The target is the head-tail connector protein of Niameybacter massiliensis: MKEVKTVEDHEAEIKAYLKEHLKVEDDEDDHIITLQMKAGFAYLKNAGVKVESVKRDADNYELYKLAVFMIVGSWYENRSTVITGTISKELEHSLTSIIIQLKNVSAEVV

The starting antibody Fv, with heavy chain (HC) and light chain (LC) each numbered sequentially: VH: QVQLQESGPGLVKPSQTLSLTCSFSGFLLSSSAMAVGWIRQPSGKGLEWLAHIRFRRRNFYNPSLKSRLTISKDTSKNQVSLKITSVTAADTAVYFCARPLRFGLAFGDWGQGTLVTVSS VL: DIQMTQSTSSLSASVGDRVTITCRASQDIYLLLSWYQQKPGKAVKLLIYYSLLLHSGVPSRFSGSGSGTDYTLTISSLQQEDFATYFCLQHRKGVLTFGQGTKLEIK

Computed backbone of the complex, before any changes:
Amino acid sequence: MKEVKTVEDHEAEIKAYLKEHLKVEDDEDDHIITLQMKAGFAYLKNAGVKVESVKRDADNYELYKLAVFMIVGSWYENRSTVITGTISKELEHSLTSIIIQLKNVSAEVV
Amino acid sequence: QVQLQESGPGLVKPSQTLSLTCSFSGFLLSSSAMAVGWIRQPSGKGLEWLAHIRFRRRNFYNPSLKSRLTISKDTSKNQVSLKITSVTAADTAVYFCARPLRFGLAFGDWGQGTLVTVSS
Amino acid sequence: DIQMTQSTSSLSASVGDRVTITCRASQDIYLLLSWYQQKPGKAVKLLIYYSLLLHSGVPSRFSGSGSGTDYTLTISSLQQEDFATYFCLQHRKGVLTFGQGTKLEIK
Repeated sequence: MKEVKTVEDHEAEIKAYLKEHLKVEDDEDDHIITLQMKAGFAYLKNAGVKVESVKRDADNYELYKLAVFMIVGSWYENRSTVITGTISKELEHSLTSIIIQLKNVSAEVV
Repeated sequence: QVQLQESGPGLVKPSQTLSLTCSFSGFLLSSSAMAVGWIRQPSGKGLEWLAHIRFRRRNFYNPSLKSRLTISKDTSKNQVSLKITSVTAADTAVYFCARPLRFGLAFGDWGQGTLVTVSS
Repeated sequence: DIQMTQSTSSLSASVGDRVTITCRASQDIYLLLSWYQQKPGKAVKLLIYYSLLLHSGVPSRFSGSGSGTDYTLTISSLQQEDFATYFCLQHRKGVLTFGQGTKLEIK
């Protein structure tokens, strides 16, 4: 028996957040939003952010959701750049300060 | 280097249609990142968002003005246009076009604005 | 729609002062707020986006903070060139609304 309820709850919350703030209709773009969201999760995880640590504080979790929104928003609004899987240098610079803060919270998990 | 420039009629009579054009340099509307918005400012007053157009997505309009607004693009001319129908003196303002940041919704690049006066 | 209120329409200060300008949303906007500077006859400039991130080329004396419905722009040591009108903008729901502006004047 496998129970990954926390992961599914997290993904559902972030997806709803993305759809609301990107003002996405709830039909044909759903697949690409989900794909981009999971890619955004992977980007932050590879940068050292641990969502379980970040979720413990509502302010840090809002910052995490904002970081995901910045990544996905860039890809969603700029469809051709998603094909390459890259983010702009300007976005990377802006994310660095957010990622550093979220990494510091992640490093405190023992 | 991104630059936006508004052009408009200067003077428009009441009940007519106001047409504005935003021309760009330093980026292409056909590129994947592009959205452009229109904002206006009546003399001595604040800023009011009117509309924005997104690359291959639906346009967004200020709901209070939606029935009178049309935003469109011409990618071959690298231009975005705004039309406002049935104008009144309340539409007298400086009109700006602006471009959002590539990764966000904030307006990072603005034109200098063009004054449009609605007067008999 | 989300209404944005800048309760102070005009603020007087001296060079070197620490100045705060506030903006309140009628409902939660989840950090989706930006700050702009306008001087007469000049193009509007973006200062802060996503409530807290400094736009390229903006001096580090500018900072943004807040959450939920309450947001602030801070100028840590006011300079001569900072006398201008400041606007907030929310972009949570795709319908964008500006605050009415706060004019910062020399005392």

All structures and outcomes here come from prediction, and none from measurement.

Q: The starting Fv is the first parent sequence, the best design so far. What does replacing LC Tyr50 with Ile do?

A: It is predicted to impair binding severely. Tyr50, in CDR-L2, lies against target Leu66, Phe69 and Met70, and the variant has no reliable pose. Ile is also hydrophobic, but probably too short to cover this helical patch.

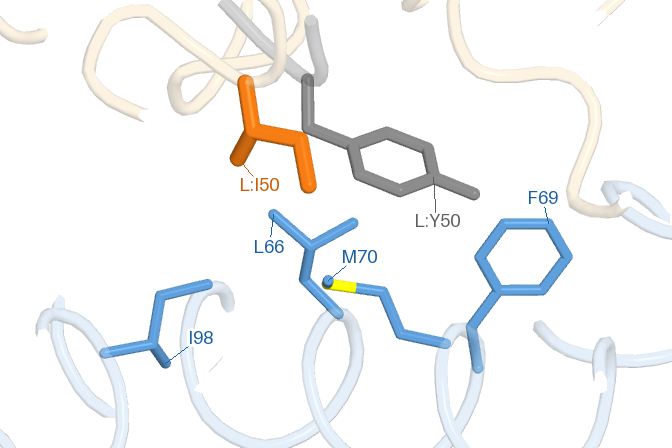
LC Tyr50 to Ile near target Leu66, Phe69 and Met70, with the old side chain gray, the new one orange and the target blue. In every panel, a dashed line is a polar contact in that particular model; the description keeps to bonds found in a majority of the models.

Q: How does LC Tyr30 to Leu fare?

A: It comes out behind in the prediction. This CDR-L1 tyrosine rests on target Tyr17 and His21, and with Leu the placement becomes uncertain. The ring contacts may matter in this parent sequence, or Leu may fit poorly.

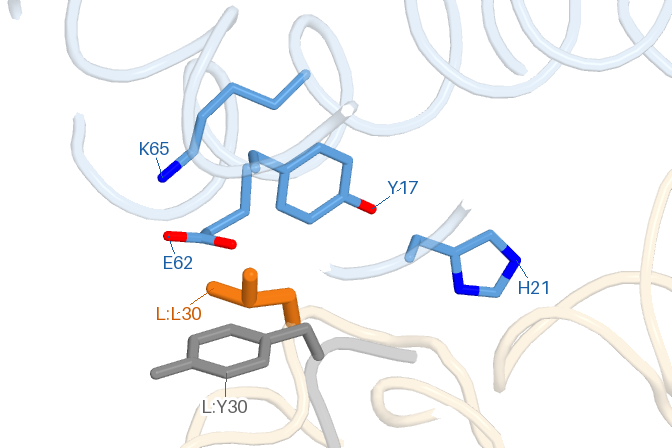
LC Tyr30 to Leu near target Tyr17 and His21.

Q: What follows from HC Met34 to Ser?

A: The variant is a far poorer predicted binder, with no dependable pose. Met34, in CDR-H1, only grazes target Asn78, so contacts do not explain the loss. It may support the loop from within.

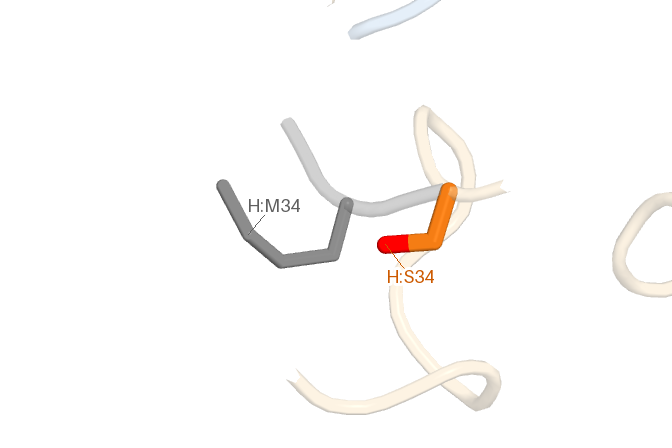
HC Met34 to Ser, with no target residue close enough to draw.

Q: What if HC Ser32 to Phe, HC Phe60 to Asn and LC Leu53 to Thr are combined?

A: The prediction puts the variant far behind and cannot place it confidently. Ser32 brushes target Glu77, Phe60 lies along target Lys23, and Leu53 meets target Met70 and Ile98. Added bulk or lost hydrophobic packing could be responsible, but the effects cannot be separated.

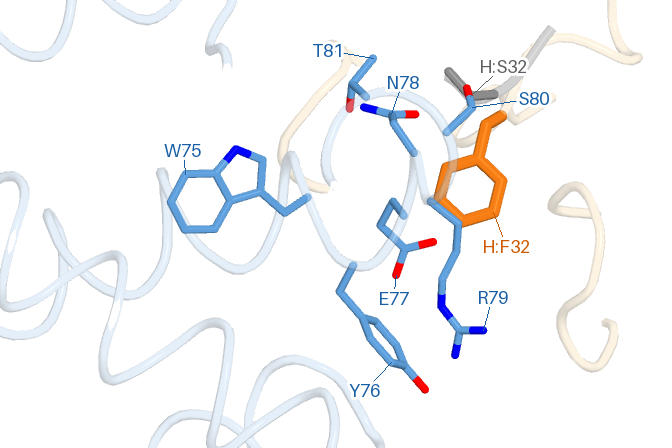
HC Ser32 to Phe, laid onto the parent's pose, near target Glu77 and Asn78.

Q: And HC Ser32 to Thr with HC Arg54 to Asp and LC Leu53 to Thr?

A: Predicted binding is much weaker, and the pose is unresolved. Arg54, in CDR-H2, forms a salt bridge with target Glu77, which Asp would tend to repel. Thr53 appears in this trial and the previous one, but neither isolates it.

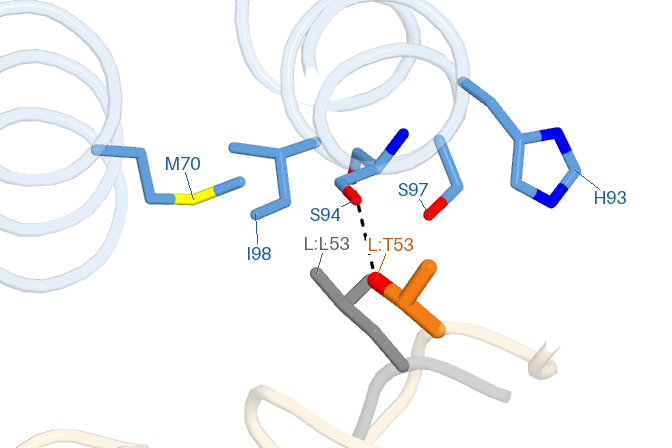
LC Leu53 to Thr near target Met70 and Ile98.

Q: How do HC Arg54 to Tyr and HC Arg102 to Phe perform together?

A: They make a poorer predicted binder whose position is uncertain. Tyr cannot keep the salt bridge to target Glu77, while Arg102, in CDR-H3, has only a glancing contact with target Asn78 to lose. Either replacement could be responsible, and the parent sequence stands.

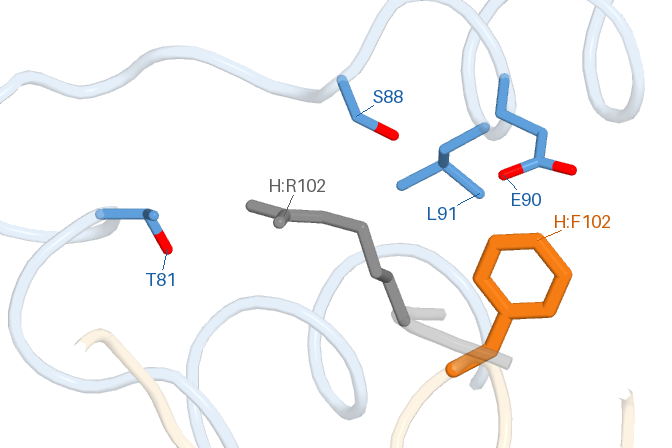
HC Arg102 to Phe, laid onto the parent's pose, near target Glu90 and Leu91.

Q: What is the effect of LC Leu32 to Phe?

A: It is predicted to improve binding and is carried forward. Leu32, in CDR-L1, touches target His21 and Phe69. Phe keeps both and reaches target Tyr17, suggesting that a flat ring better fills this aromatic cluster. LC Arg92 also gains a hydrogen bond to target His21, although HC Phe103 leaves target Glu90 and Leu91.

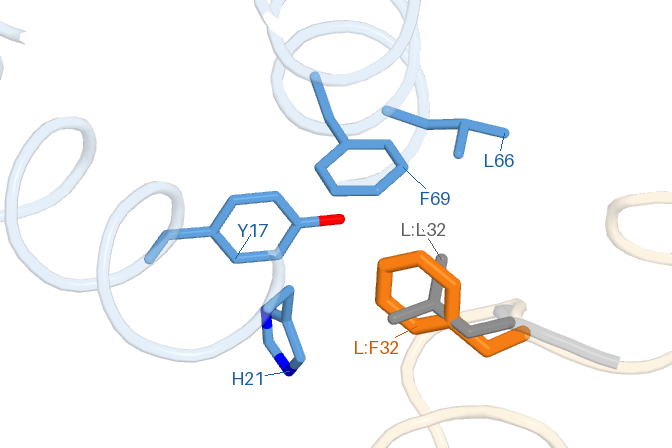
LC Leu32 to Phe among target Tyr17, His21 and Phe69.

Q: What about LC Leu52 to Phe?

A: This variant is predicted to bind more weakly. Phe keeps leucine's contact with target Leu63 and adds target Ile98, and HC Phe103 regains target Leu91. However, LC Arg92 loses its new hydrogen bond to target His21. The larger ring may shift the Fv, so extra packing need not help.

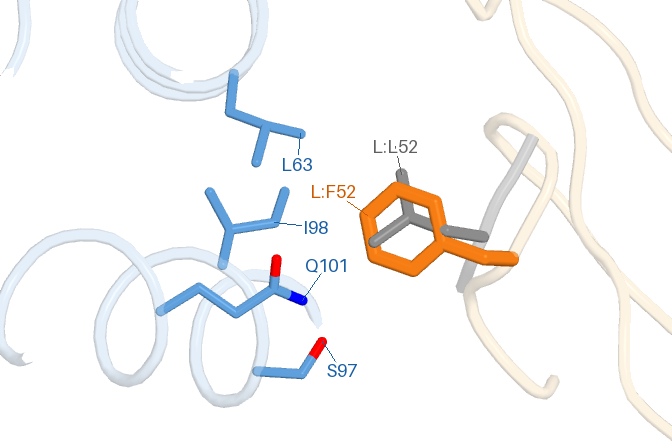
LC Leu52 to Phe near target Leu63 and Ile98.

Q: What comes of HC Ser32 to Asn, HC Arg102 to Met and HC Phe103 to Asn?

A: The trio comes out ahead in the prediction and defines the new parent sequence. Phe103 had come to merely skim target Phe69, whereas Asn103 settles against target Gly73 and Glu77. A small side chain may suit the space over that glycine. Met102 trades a faint contact with target Ser88 for equally faint ones with Leu91 and Ser94.

Asn32 gives up serine's hydrogen bonds to target Glu77 and Asn78, though HC Ser31 now bonds to Asn78. HC Arg54 loses its salt bridge. No single replacement can take the credit.

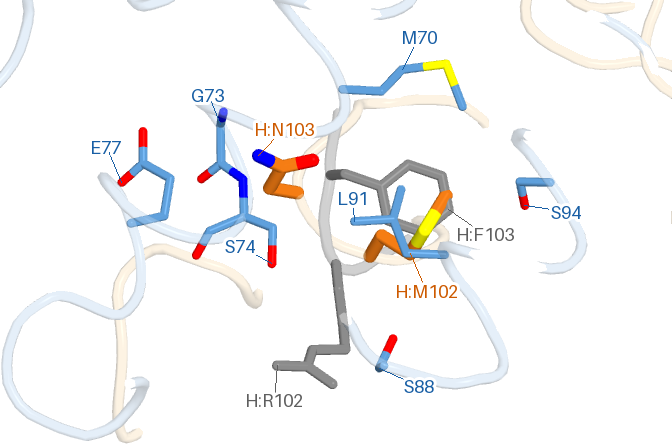
HC Phe103 to Asn and Arg102 to Met near target Gly73, Glu77, Leu91 and Ser94.

Q: How does LC Leu31 to Tyr compare?

A: It falls far behind in the prediction. Leu31, in CDR-L1, sits against target Glu62 and Leu66, and no trustworthy pose emerges with Tyr. The ring may be hard to accommodate alongside this parent's other residues.

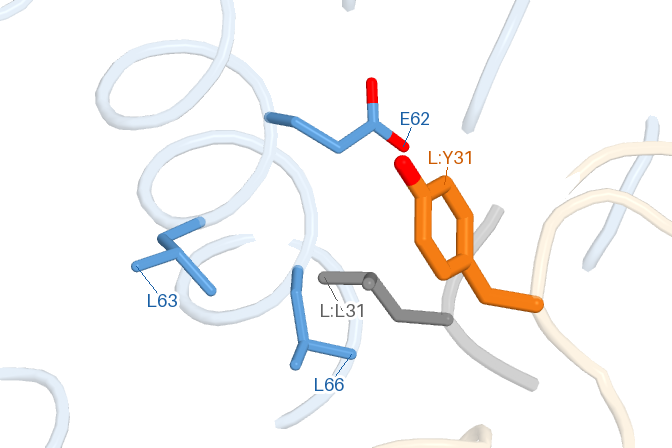
LC Leu31 to Tyr near target Glu62, Leu63 and Leu66.

Q: What happens with LC Tyr50 to Thr?

A: The replacement is predicted to impair binding. Thr retains target Leu66 but cannot reach Phe69 or Met70. HC Leu105 and LC Phe32 gain packing on this patch, while HC Ser31, HC Arg57 and LC Tyr30 lose contacts. As with Ile, a short, branched side chain seems a poor substitute for the ring.

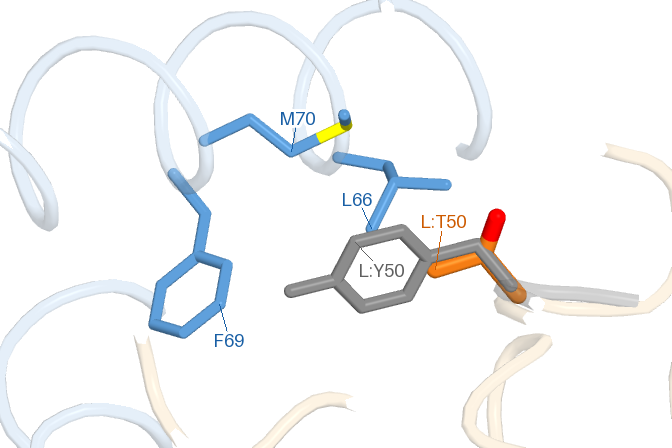
LC Tyr50 to Thr near target Leu66, Phe69 and Met70.

Q: What does HC Arg57 to Asp do?

A: Predicted binding is about unchanged, and the parent sequence is kept. Arg57, in CDR-H2, bonds to the backbone of target Leu22 and pairs with target Glu77, whereas Asp holds no lasting contact. HC Arg54 takes over the salt bridge, and HC Ala33 and Phe55 gain packing, which may offset the losses.

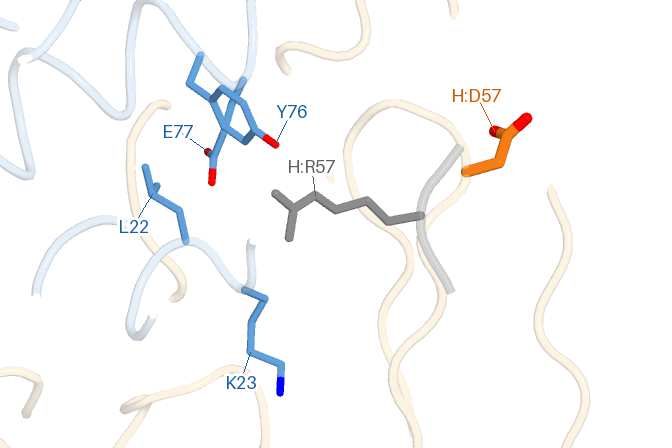
HC Arg57 to Asp near target Leu22 and Glu77.

Q: What results from LC Tyr30 to Asn, LC Leu31 to Phe and LC Leu53 to Tyr?

A: The result is a much poorer predicted binder, without a convincing pose. Tyr30's ring is removed from target Tyr17 and His21. Larger rings replace Leu31, beside target Glu62 and Leu66, and Leu53, beside target Met70, Ser94 and Ile98. Crowding is plausible, but the cause is not isolated.

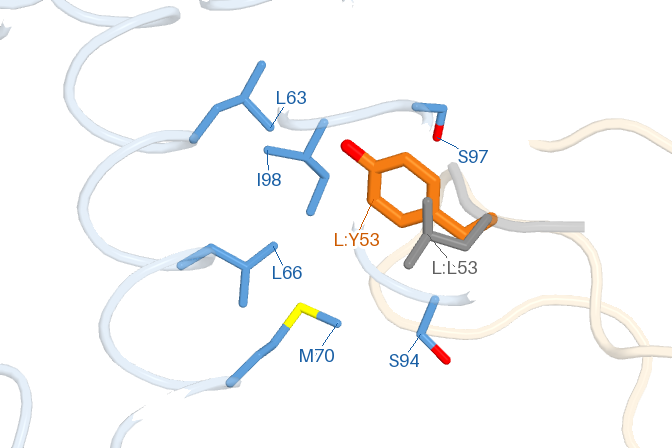
LC Leu53 to Tyr near target Met70, Ser94 and Ile98.

Q: How about LC Leu52 to Ala, LC Arg92 to Ser and LC Gly94 to Asn?

A: Together they are predicted to bind more weakly. Ala52 no longer reaches target Leu63. In CDR-L3, Ser92 makes backbone hydrogen bonds with target His21 and Lys23, but lacks arginine's packing on His21 and salt bridge to target Glu20. Asn94, like Gly, hardly engages the target. The new bonds apparently do not repay the lost side-chain contacts.

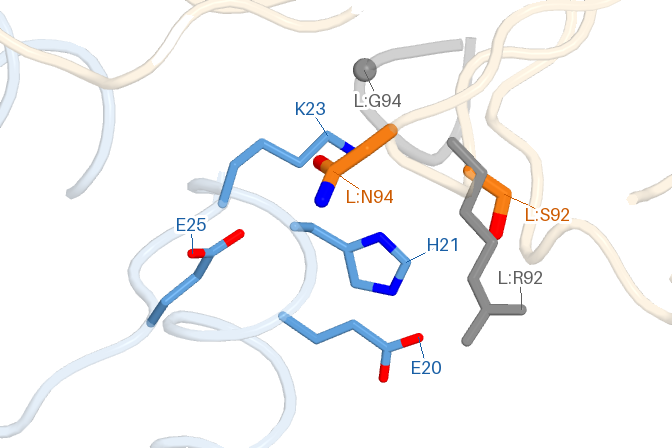
LC Arg92 to Ser and Gly94 to Asn near target Glu20, His21, Lys23 and Glu25.

Q: What if LC Leu31 to Tyr is paired with LC Arg92 to Trp?

A: The pair is predicted to bind more tightly, and both are carried forward. Where Leu31 met target Glu62 and Leu66, Tyr lies against Asp59, Glu62 and Leu63 and bonds to the Asp59 backbone. Trp92 gives up the salt bridge to target Glu20 but packs against target Tyr17 and His21, with a backbone hydrogen bond to the latter. LC Ser67 gains a bond to target Asp59, while LC Tyr30 leaves target His21.

Tyr31 alone fared far worse in the same parent, so Trp92 makes the difference between those variants, perhaps by seating the light chain so that the tyrosine fits. Trp92 alone is untested.

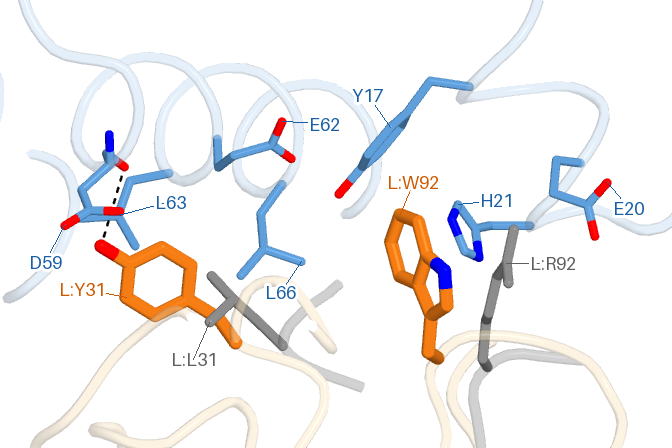
LC Leu31 to Tyr and Arg92 to Trp near target Tyr17, His21, Asp59 and Glu62.

Q: What does LC Tyr30 to Gly do?

A: It yields a better predicted binder and is kept. Tyr30 now rests only on target Glu62, which Gly scarcely touches. LC Phe32 regains target Phe69, LC Leu52 regains target Leu63, and LC Ser67 packs against target Asp59. Unlike in the Leu30 trial, Trp92 now covers target Tyr17 and His21, so the ring may be redundant and its removal may let the loop settle.

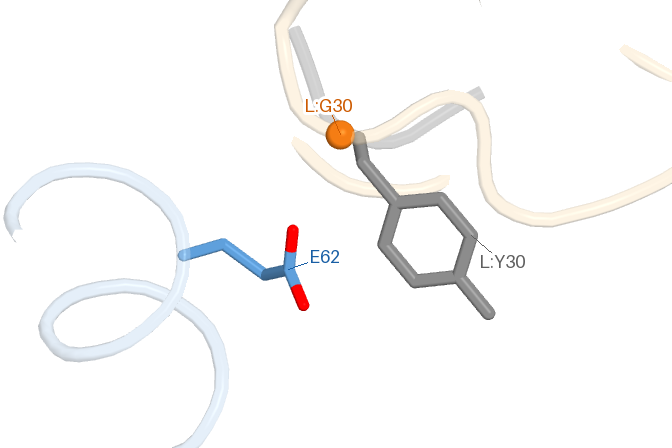
LC Tyr30 to Gly near target Glu62.

This design is the best overall, far ahead of the start in the prediction and with a confidently modelled interface: VH: QVQLQESGPGLVKPSQTLSLTCSFSGFLLSSNAMAVGWIRQPSGKGLEWLAHIRFRRRNFYNPSLKSRLTISKDTSKNQVSLKITSVTAADTAVYFCARPLMNGLAFGDWGQGTLVTVSS VL: DIQMTQSTSSLSASVGDRVTITCRASQDIGYFLSWYQQKPGKAVKLLIYYSLLLHSGVPSRFSGSGSGTDYTLTISSLQQEDFATYFCLQHWKGVLTFGQGTKLEIK

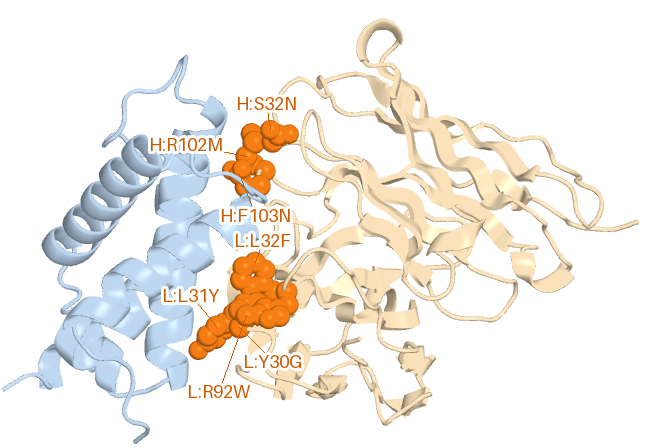
The final complex, with the target pale blue, the binder pale orange and side chains that differ from the start as orange spheres.

The predictions favor aromatic and hydrophobic cover for this target's helices. LC Phe32 and Trp92 meet target Tyr17 and His21, LC Tyr50 covers target Leu66 and Met70, and leucines at LC 52 and 53 reach target Leu63, Met70 and Ile98. LC Tyr31 is favored in the company of Trp92, and Gly30 once both are present.

Polar contacts complete the modelled interface. HC Arg57 and Arg58 pair with target Glu77 and Glu25, though Arg57 appears dispensable. HC Asn103 bonds to the backbone of target Gly73, and LC Tyr49 and Ser67 bond to target Ser94 and Asp59. The predictions argue against short side chains at LC 50, Phe at LC 52, Ser at HC 34, and Tyr at LC 31 while Arg92 remains.